The starting design is a 67-residue minibinder that lies against a bacterial Sel1 repeat protein mainly through its first helix, with a smaller contribution from its second. All structures and outcomes here are computed predictions, untested by experiment.

Target: MENAGLMSWHVERSEEEIAEMKELAEQGNAAAQTEYGKCLLFGKGVEVDGDAAYALFEKAAEQESEIAKMYMGHCLLYGIGVTKSEGKGYTMLDDALNYNYPNSGSSQPQAGYSNFQEEDLCQLFWDLGDALENSLGVVRNYRVACYYYDMLNSWGHPEGAERRANFKKFLFFYRKIN

Starting design: FTTEEQIHIQLHRYGHLVRLLQKIERSPDVTSPENLDEMETTLGKIERVVATLKRLAAQAREERRAQ

A model of the two together, with the target as the first chain:
Amino acid sequence: MENAGLMSWHVERSEEEIAEMKELAEQGNAAAQTEYGKCLLFGKGVEVDGDAAYALFEKAAEQESEIAKMYMGHCLLYGIGVTKSEGKGYTMLDDALNYNYPNSGSSQPQAGYSNFQEEDLCQLFWDLGDALENSLGVVRNYRVACYYYDMLNSWGHPEGAERRANFKKFLFFYRKIN
Amino acid sequence: FTTEEQIHIQLHRYGHLVRLLQKIERSPDVTSPENLDEMETTLGKIERVVATLKRLAAQAREERRAQ
């Protein structure tokens, strides 16, 4: 109940940090726009406001924030602050994965190409896993969804393991009818 | 990700990108500026996936020979 909109990887922010992010975001700072947008998106110390979050992500993305582009993808995937477009949302999320793992399957982002934090990468793996499991703008793929959930589990986040455990039943059932 | 996992990820990505091109083919105006921009972007991504898959296939063969 306490964390209805928060996951174990979401970083807590103090009121002072949020006020600083808001001020810098109002001044046009792209990193602050992205981080304050995340606070509005997930309700981190402020009331949830998806419309404001999406607007901030748009401004940061115009300044080439790859993190903001990812969160725009999240918003499009789920219809938060913007008209839902699952296909575009999934594509933007997959672009963010490729940005962080350009050789596909490296366990770490390339040096000098990414300022994504663990919070952002975990959210990315969660969203991609969810999209692949539930056909959100992409053809369903339980195998690949499990690869992304396993990344969350490997970093100690229980949400990935919870999804992974139920997923084996669907993988086995699916394989038998194919 | 292991070599096998990387291959699965890339093959799925390839299929997704092809579906995006098929969507453009079915649009009312294939040559609209929006469709042309999306086609160019998608083709660029496909080129990268193909190059990556070729590299991964070679890597998988080497790993099997080392057994």

The binder's Phe1, Glu5, His8 and Ile9 gather around target Tyr147. Further along, its His16 hydrogen-bonds to target Thr91, while its Arg13 and Lys45 form salt bridges with target Asp94 and Asp95, respectively. Each mutant is made from, and compared with, the reference: the best design so far. Residues not marked as the target's belong to the binder.

Thr52, on helix 2, grazes target Asn103 and Ser104. What is the effect of Thr52Ile on binding?

Result: Neutral; predicted binding is essentially unaltered. Isoleucine rests against target Asn103, apparently adding little. The starting design remains the reference.

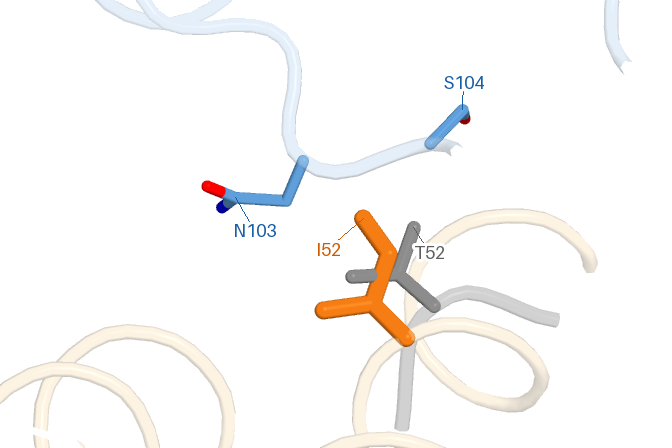
Thr52Ile beside target Asn103 and Ser104, with the old side chain gray, the new one orange and target residues blue. Throughout, dashed lines are the polar contacts of just the one model drawn; the text follows the consensus of the predictions, so the two can differ.

Ile9, on helix 1, leans on target Tyr147. Would Ile9Val together with Thr52Ile be a step backward?

Result: Yes, predicted binding worsens. Valine meets target Val144 instead, and Ile52 only brushes the target. Since Thr52Ile alone is neutral, the shorter side chain at 9 is the likelier cause.

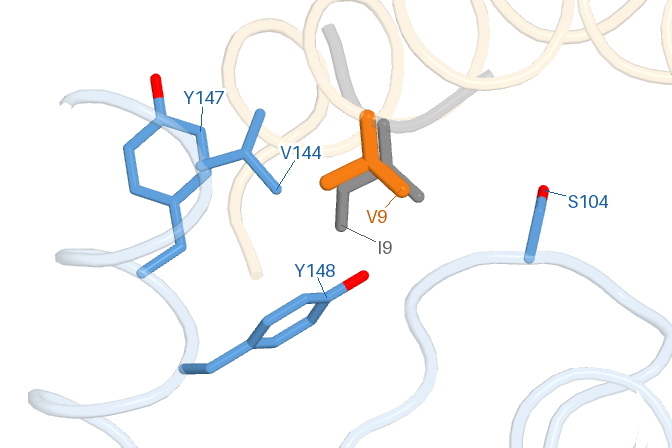
Ile9Val near target Val144, Tyr147 and Tyr148.

Gln6, on helix 1, lies against target Ser104 and Gly105; Arg48, on helix 2, skims target Asn98. Can Gln6Gly and Arg48Leu be made without losing binding?

Result: Yes, binding should improve, and this mutant becomes the reference. Neither new residue makes much contact. However, Phe1 trades target Tyr147 for Tyr101 and gains a backbone hydrogen bond to target Ser106, while Ile9 reaches target Tyr148. Removing a side chain may let this end of the binder settle differently.

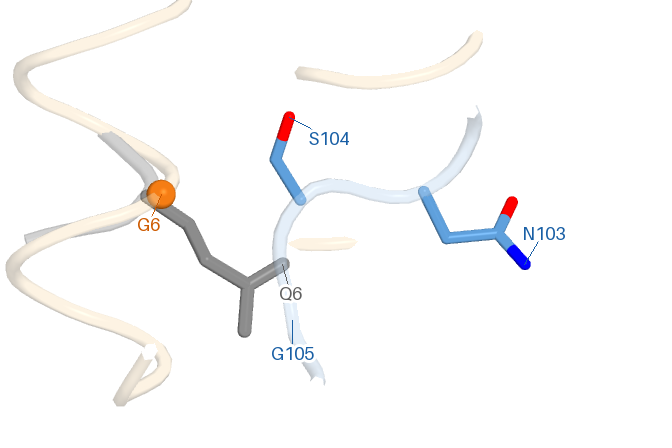
Gln6Gly beside target Asn103, Ser104 and Gly105.

Along helix 1, Glu5 touches target Tyr147, His12 contacts target Asn141 and hydrogen-bonds to the backbone of target Val139, and Arg19 rests on that valine. Is binding lower or higher after Glu5Ile, His12Phe and Arg19Phe?

Result: Much lower, by prediction. Ile5 keeps the tyrosine contact, and Phe19 finds no lasting partner. Phe12 touches more target residues, including Leu132, Val138 and Val144, but cannot make histidine's hydrogen bond. That loss may matter, though the three mutations cannot be separated.

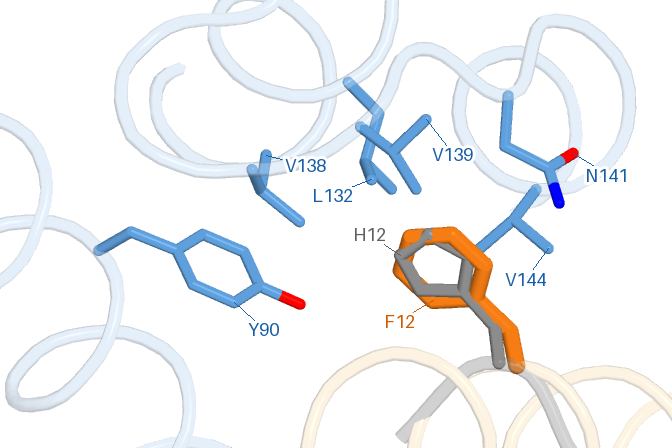
His12Phe among target Leu132, Val138, Val139, Asn141 and Val144.

Phe1, in the N-terminal loop, nestles among target Tyr101, Ser104, Phe125, Tyr148 and Met151. Glu5 and His8 touch target Tyr147, and His8 also meets target Arg143. How would binding shift with Phe1Ile, Glu5Trp and His8Tyr?

Result: It would probably weaken sharply. Ile1 keeps only target Tyr101 and the backbone hydrogen bond. Trp5 stays on target Tyr147, while Tyr8 leaves it and hydrogen-bonds to target Arg143. Poorer filling of the aromatic pocket is a plausible contributor.

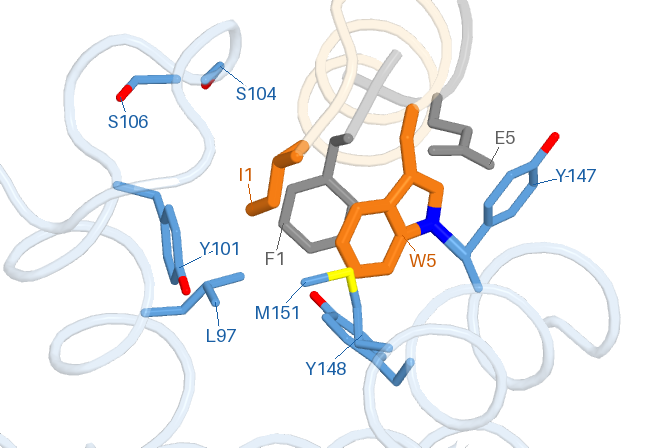
Phe1Ile and Glu5Trp near target Tyr101, Tyr147, Tyr148 and Met151.

Gly6 makes only glancing contact with target Ser104. What is the effect of reverting it with Gly6Gln?

Result: Unfavourable; predicted binding suffers. Glutamine finds no stable contact, and Phe1 returns to target Tyr147, losing target Tyr101 and the bond to target Ser106. This suggests that glycine helps seat Phe1 in this reference.

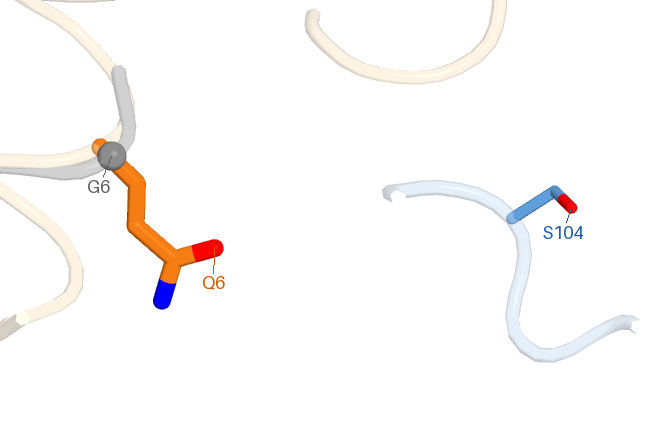
Gly6Gln beside target Ser104.

Ile9 now rests on target Tyr148. Would Ile9Val alone be a step backward?

Result: Yes, modelled binding worsens. Valine only grazes target Val144, Tyr147 and Tyr148. Phe1 loses target Tyr101, and His12 moves its hydrogen bond from target Val139 to Asn141. One carbon fewer seems to leave this hydrophobic patch underfilled.

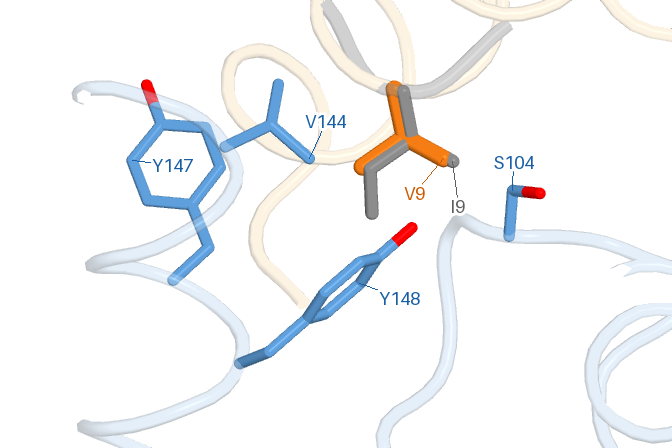
Ile9Val facing target Val144, Tyr147 and Tyr148.

His8 lies against target Arg143 and Tyr147, Ile9 against target Tyr148, and Thr52 now against target Asn103. Can His8Tyr, Ile9Leu and Thr52Leu be made without losing binding?

Result: No, binding likely drops steeply. Tyr8 and Leu52 keep the old partners, but Leu9 makes only faint contacts. Phe1 regains target Tyr147 while losing Tyr101 and Phe125, and His12 again switches its hydrogen bond. Leucine's different branching may fit poorly, though it is not tested alone.

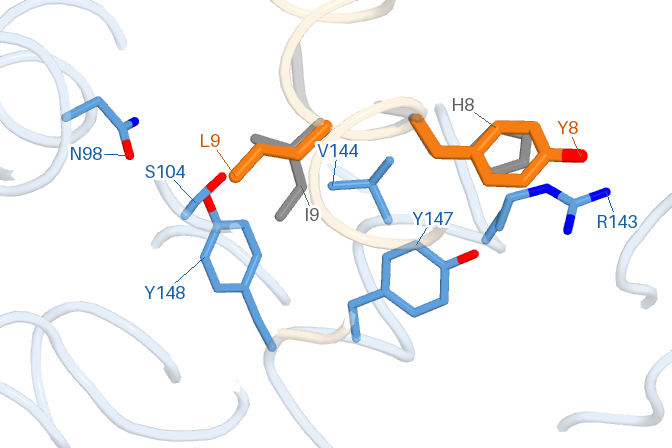
His8Tyr and Ile9Leu near target Arg143, Val144, Tyr147 and Tyr148.

Leu56, on helix 2, brushes target Asn103 and Gly105. Is binding lower or higher after Leu56Arg?

Result: Lower, in the prediction. Arginine hydrogen-bonds to the backbone of target Ser104, but Ile9 loses target Tyr148 and Arg13 stops packing against target Asn98. The new bond may come at the expense of helix 1's fit.

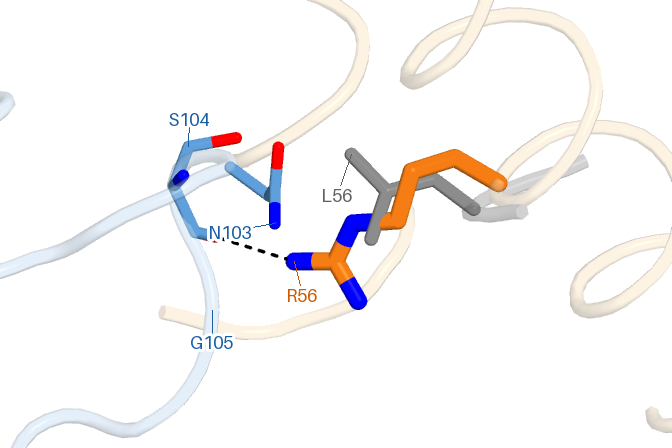
Leu56Arg beside target Asn103, Ser104 and Gly105.

Gly6 grazes target Ser104, Gln10 on helix 1 hydrogen-bonds to that serine, and Thr52 touches target Asn103. How would binding shift with Gly6Gln, Gln10Lys and Thr52Ile?

Result: It would probably strengthen, making this mutant the reference. Lys10 hydrogen-bonds to target Asn98 and the backbone of target Tyr101, Ile52 settles on target Pro102, and Gln6 makes only light contacts. Arg13 loses its hydrogen bond to target Asn98 but adds a salt bridge to target Asp95. Since the other two mutations bring no gain singly in earlier designs, lysine is the likeliest contributor, although the combination may matter.

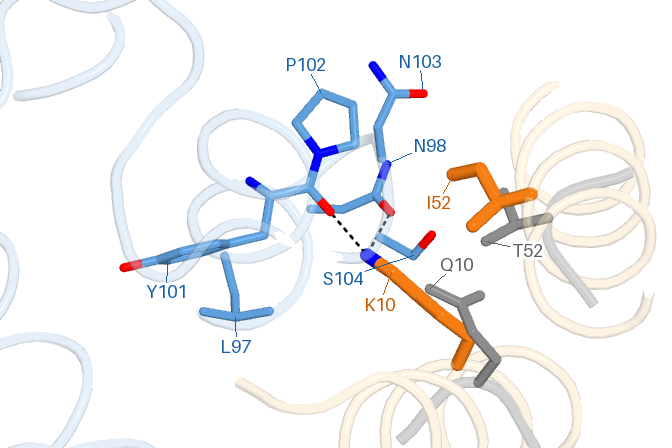
Gln10Lys and Thr52Ile near target Asn98, Tyr101 and Pro102.

Ile9 sits on target Tyr147 and Tyr148, Arg13 bridges target Asp94 and Asp95, and Leu56 now rests on target Ser104. What is the effect of Ile9Phe, Arg13Thr and Leu56Val?

Result: Strongly unfavourable, with no reliable bound arrangement predicted. Threonine cannot form the salt bridges, and phenylalanine may crowd the tyrosines, but neither explanation is isolated.

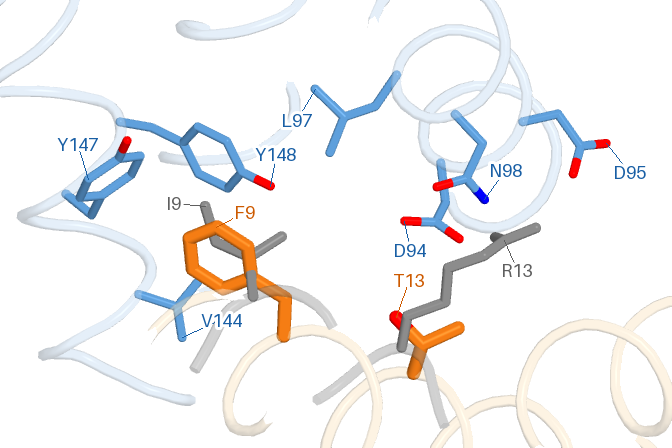
Ile9Phe and Arg13Thr with target Asp94, Asp95, Tyr147 and Tyr148.

Phe1 is surrounded by target Tyr101, Phe125, Tyr147, Tyr148 and Met151. Would Phe1Gln be a step backward?

Result: Yes, a large predicted one, leaving the binder's placement uncertain. A flexible polar amide is probably a poor substitute for a ring in this largely aromatic pocket.

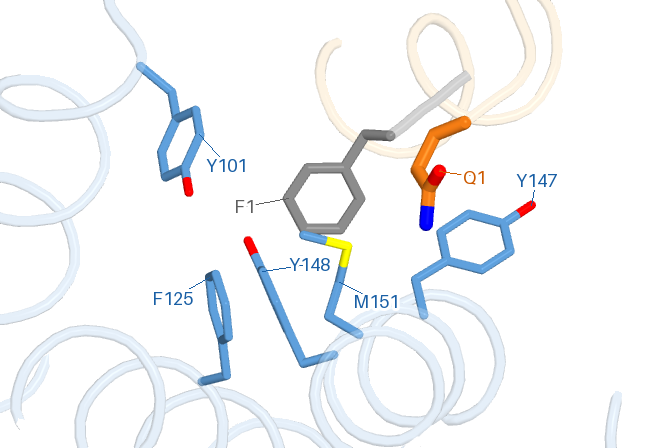
Phe1Gln with target Tyr101, Phe125, Tyr147, Tyr148 and Met151.

Leu48 has no persistent contact with the target. Can Leu48Asn be made without losing binding?

Result: Yes, binding should improve, and this mutant becomes the reference. Asn48 hydrogen-bonds to target Asn98. Its short amide seems well placed to make a pairing that leucine cannot.

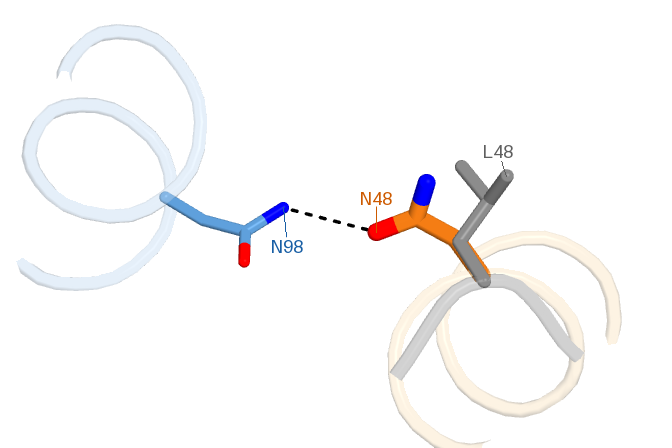
Leu48Asn beside target Asn98.

In this reference, Phe1 fills the same pocket and bonds to target Ser106 through its backbone. Is binding lower or higher after Phe1Gln here?

Result: Lower, as modelled. This time the binder can be placed, but glutamine retains only target Met151. Losing the aromatic contacts and the backbone bond probably explains the decline.

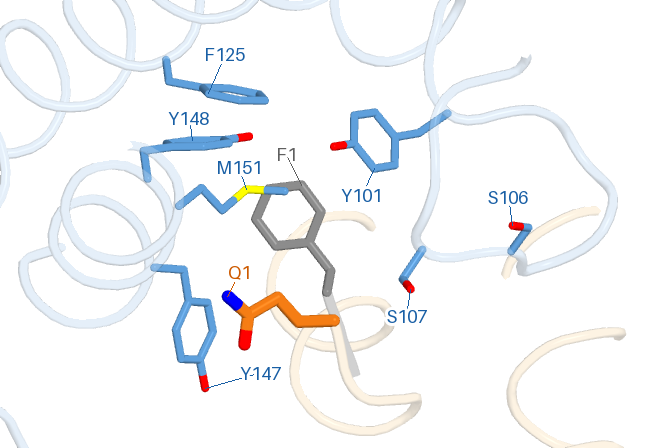
Phe1Gln amid target Tyr101, Ser106, Phe125, Tyr147, Tyr148 and Met151.

Asn48 holds its hydrogen bond to target Asn98. How would binding shift with Asn48Tyr?

Result: It would likely weaken. Tyrosine lies against target Pro102 instead, and Lys45 packs less closely with target Asp95. The ring contact apparently does not repay the lost hydrogen bond.

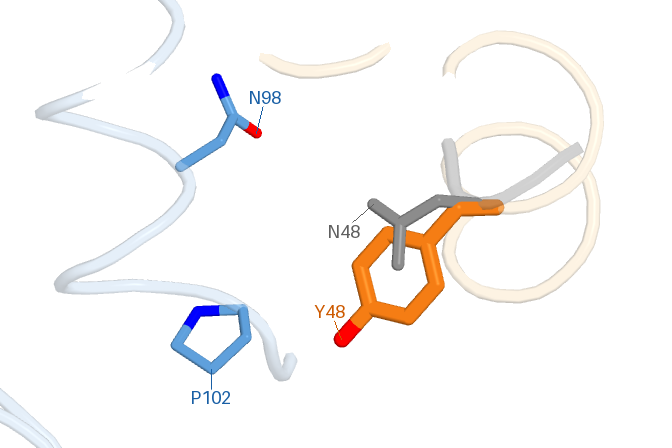
Asn48Tyr near target Asn98 and Pro102.

Phe1 occupies its aromatic pocket, and His8 touches target Arg143 and Tyr147. What is the effect of Phe1Met with His8Arg?

Result: Strongly unfavourable; predicted binding falls a long way. Methionine keeps only target Tyr101 and Met151 and loses the backbone bond. Arg8 retains both partners but brings positive charge close to target Arg143. Lost packing and repulsion may both contribute.

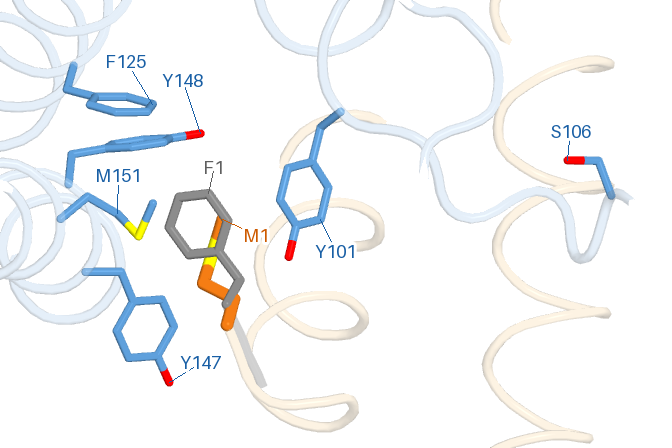
Phe1Met among target Tyr101, Phe125, Tyr147, Tyr148 and Met151.

The best design overall is the Leu48Asn mutant, which differs from the start by Gln10Lys, Arg48Asn and Thr52Ile. It has a confidently modelled interface and is predicted to bind far better than the starting design.

Final design: FTTEEQIHIKLHRYGHLVRLLQKIERSPDVTSPENLDEMETTLGKIENVVAILKRLAAQAREERRAQ

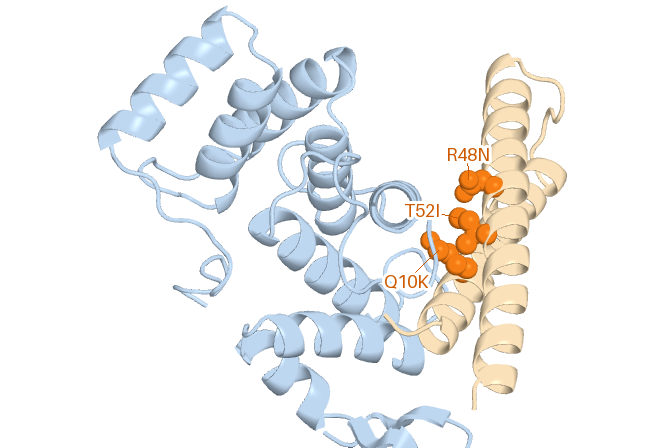
The final complex, with the target pale blue, the binder pale orange and side chains that differ from the start as orange spheres.

Against this target, the predictions favor two hydrophobic anchors: phenylalanine at binder position 1, filling the pocket of target Tyr101, Phe125, Tyr147, Tyr148 and Met151, and isoleucine at 9, against target Tyr147 and Tyr148. Around target Asn98 they favor hydrogen-bonding side chains, namely asparagine at 48 and probably lysine at 10. The best design also keeps positive charges at 13 and 45 opposite target Asp94 and Asp95, and histidines at 8, 12 and 16, though none of these is tested alone.

The predictions argue against glutamine at 1, valine at 9, tyrosine at 48 and arginine at 56. Evidence from combined mutations adds caution about other non-aromatic residues at 1, leucine or phenylalanine at 9, and positive charge beside target Arg143. Throughout, they favor new contacts that leave the existing anchors seated.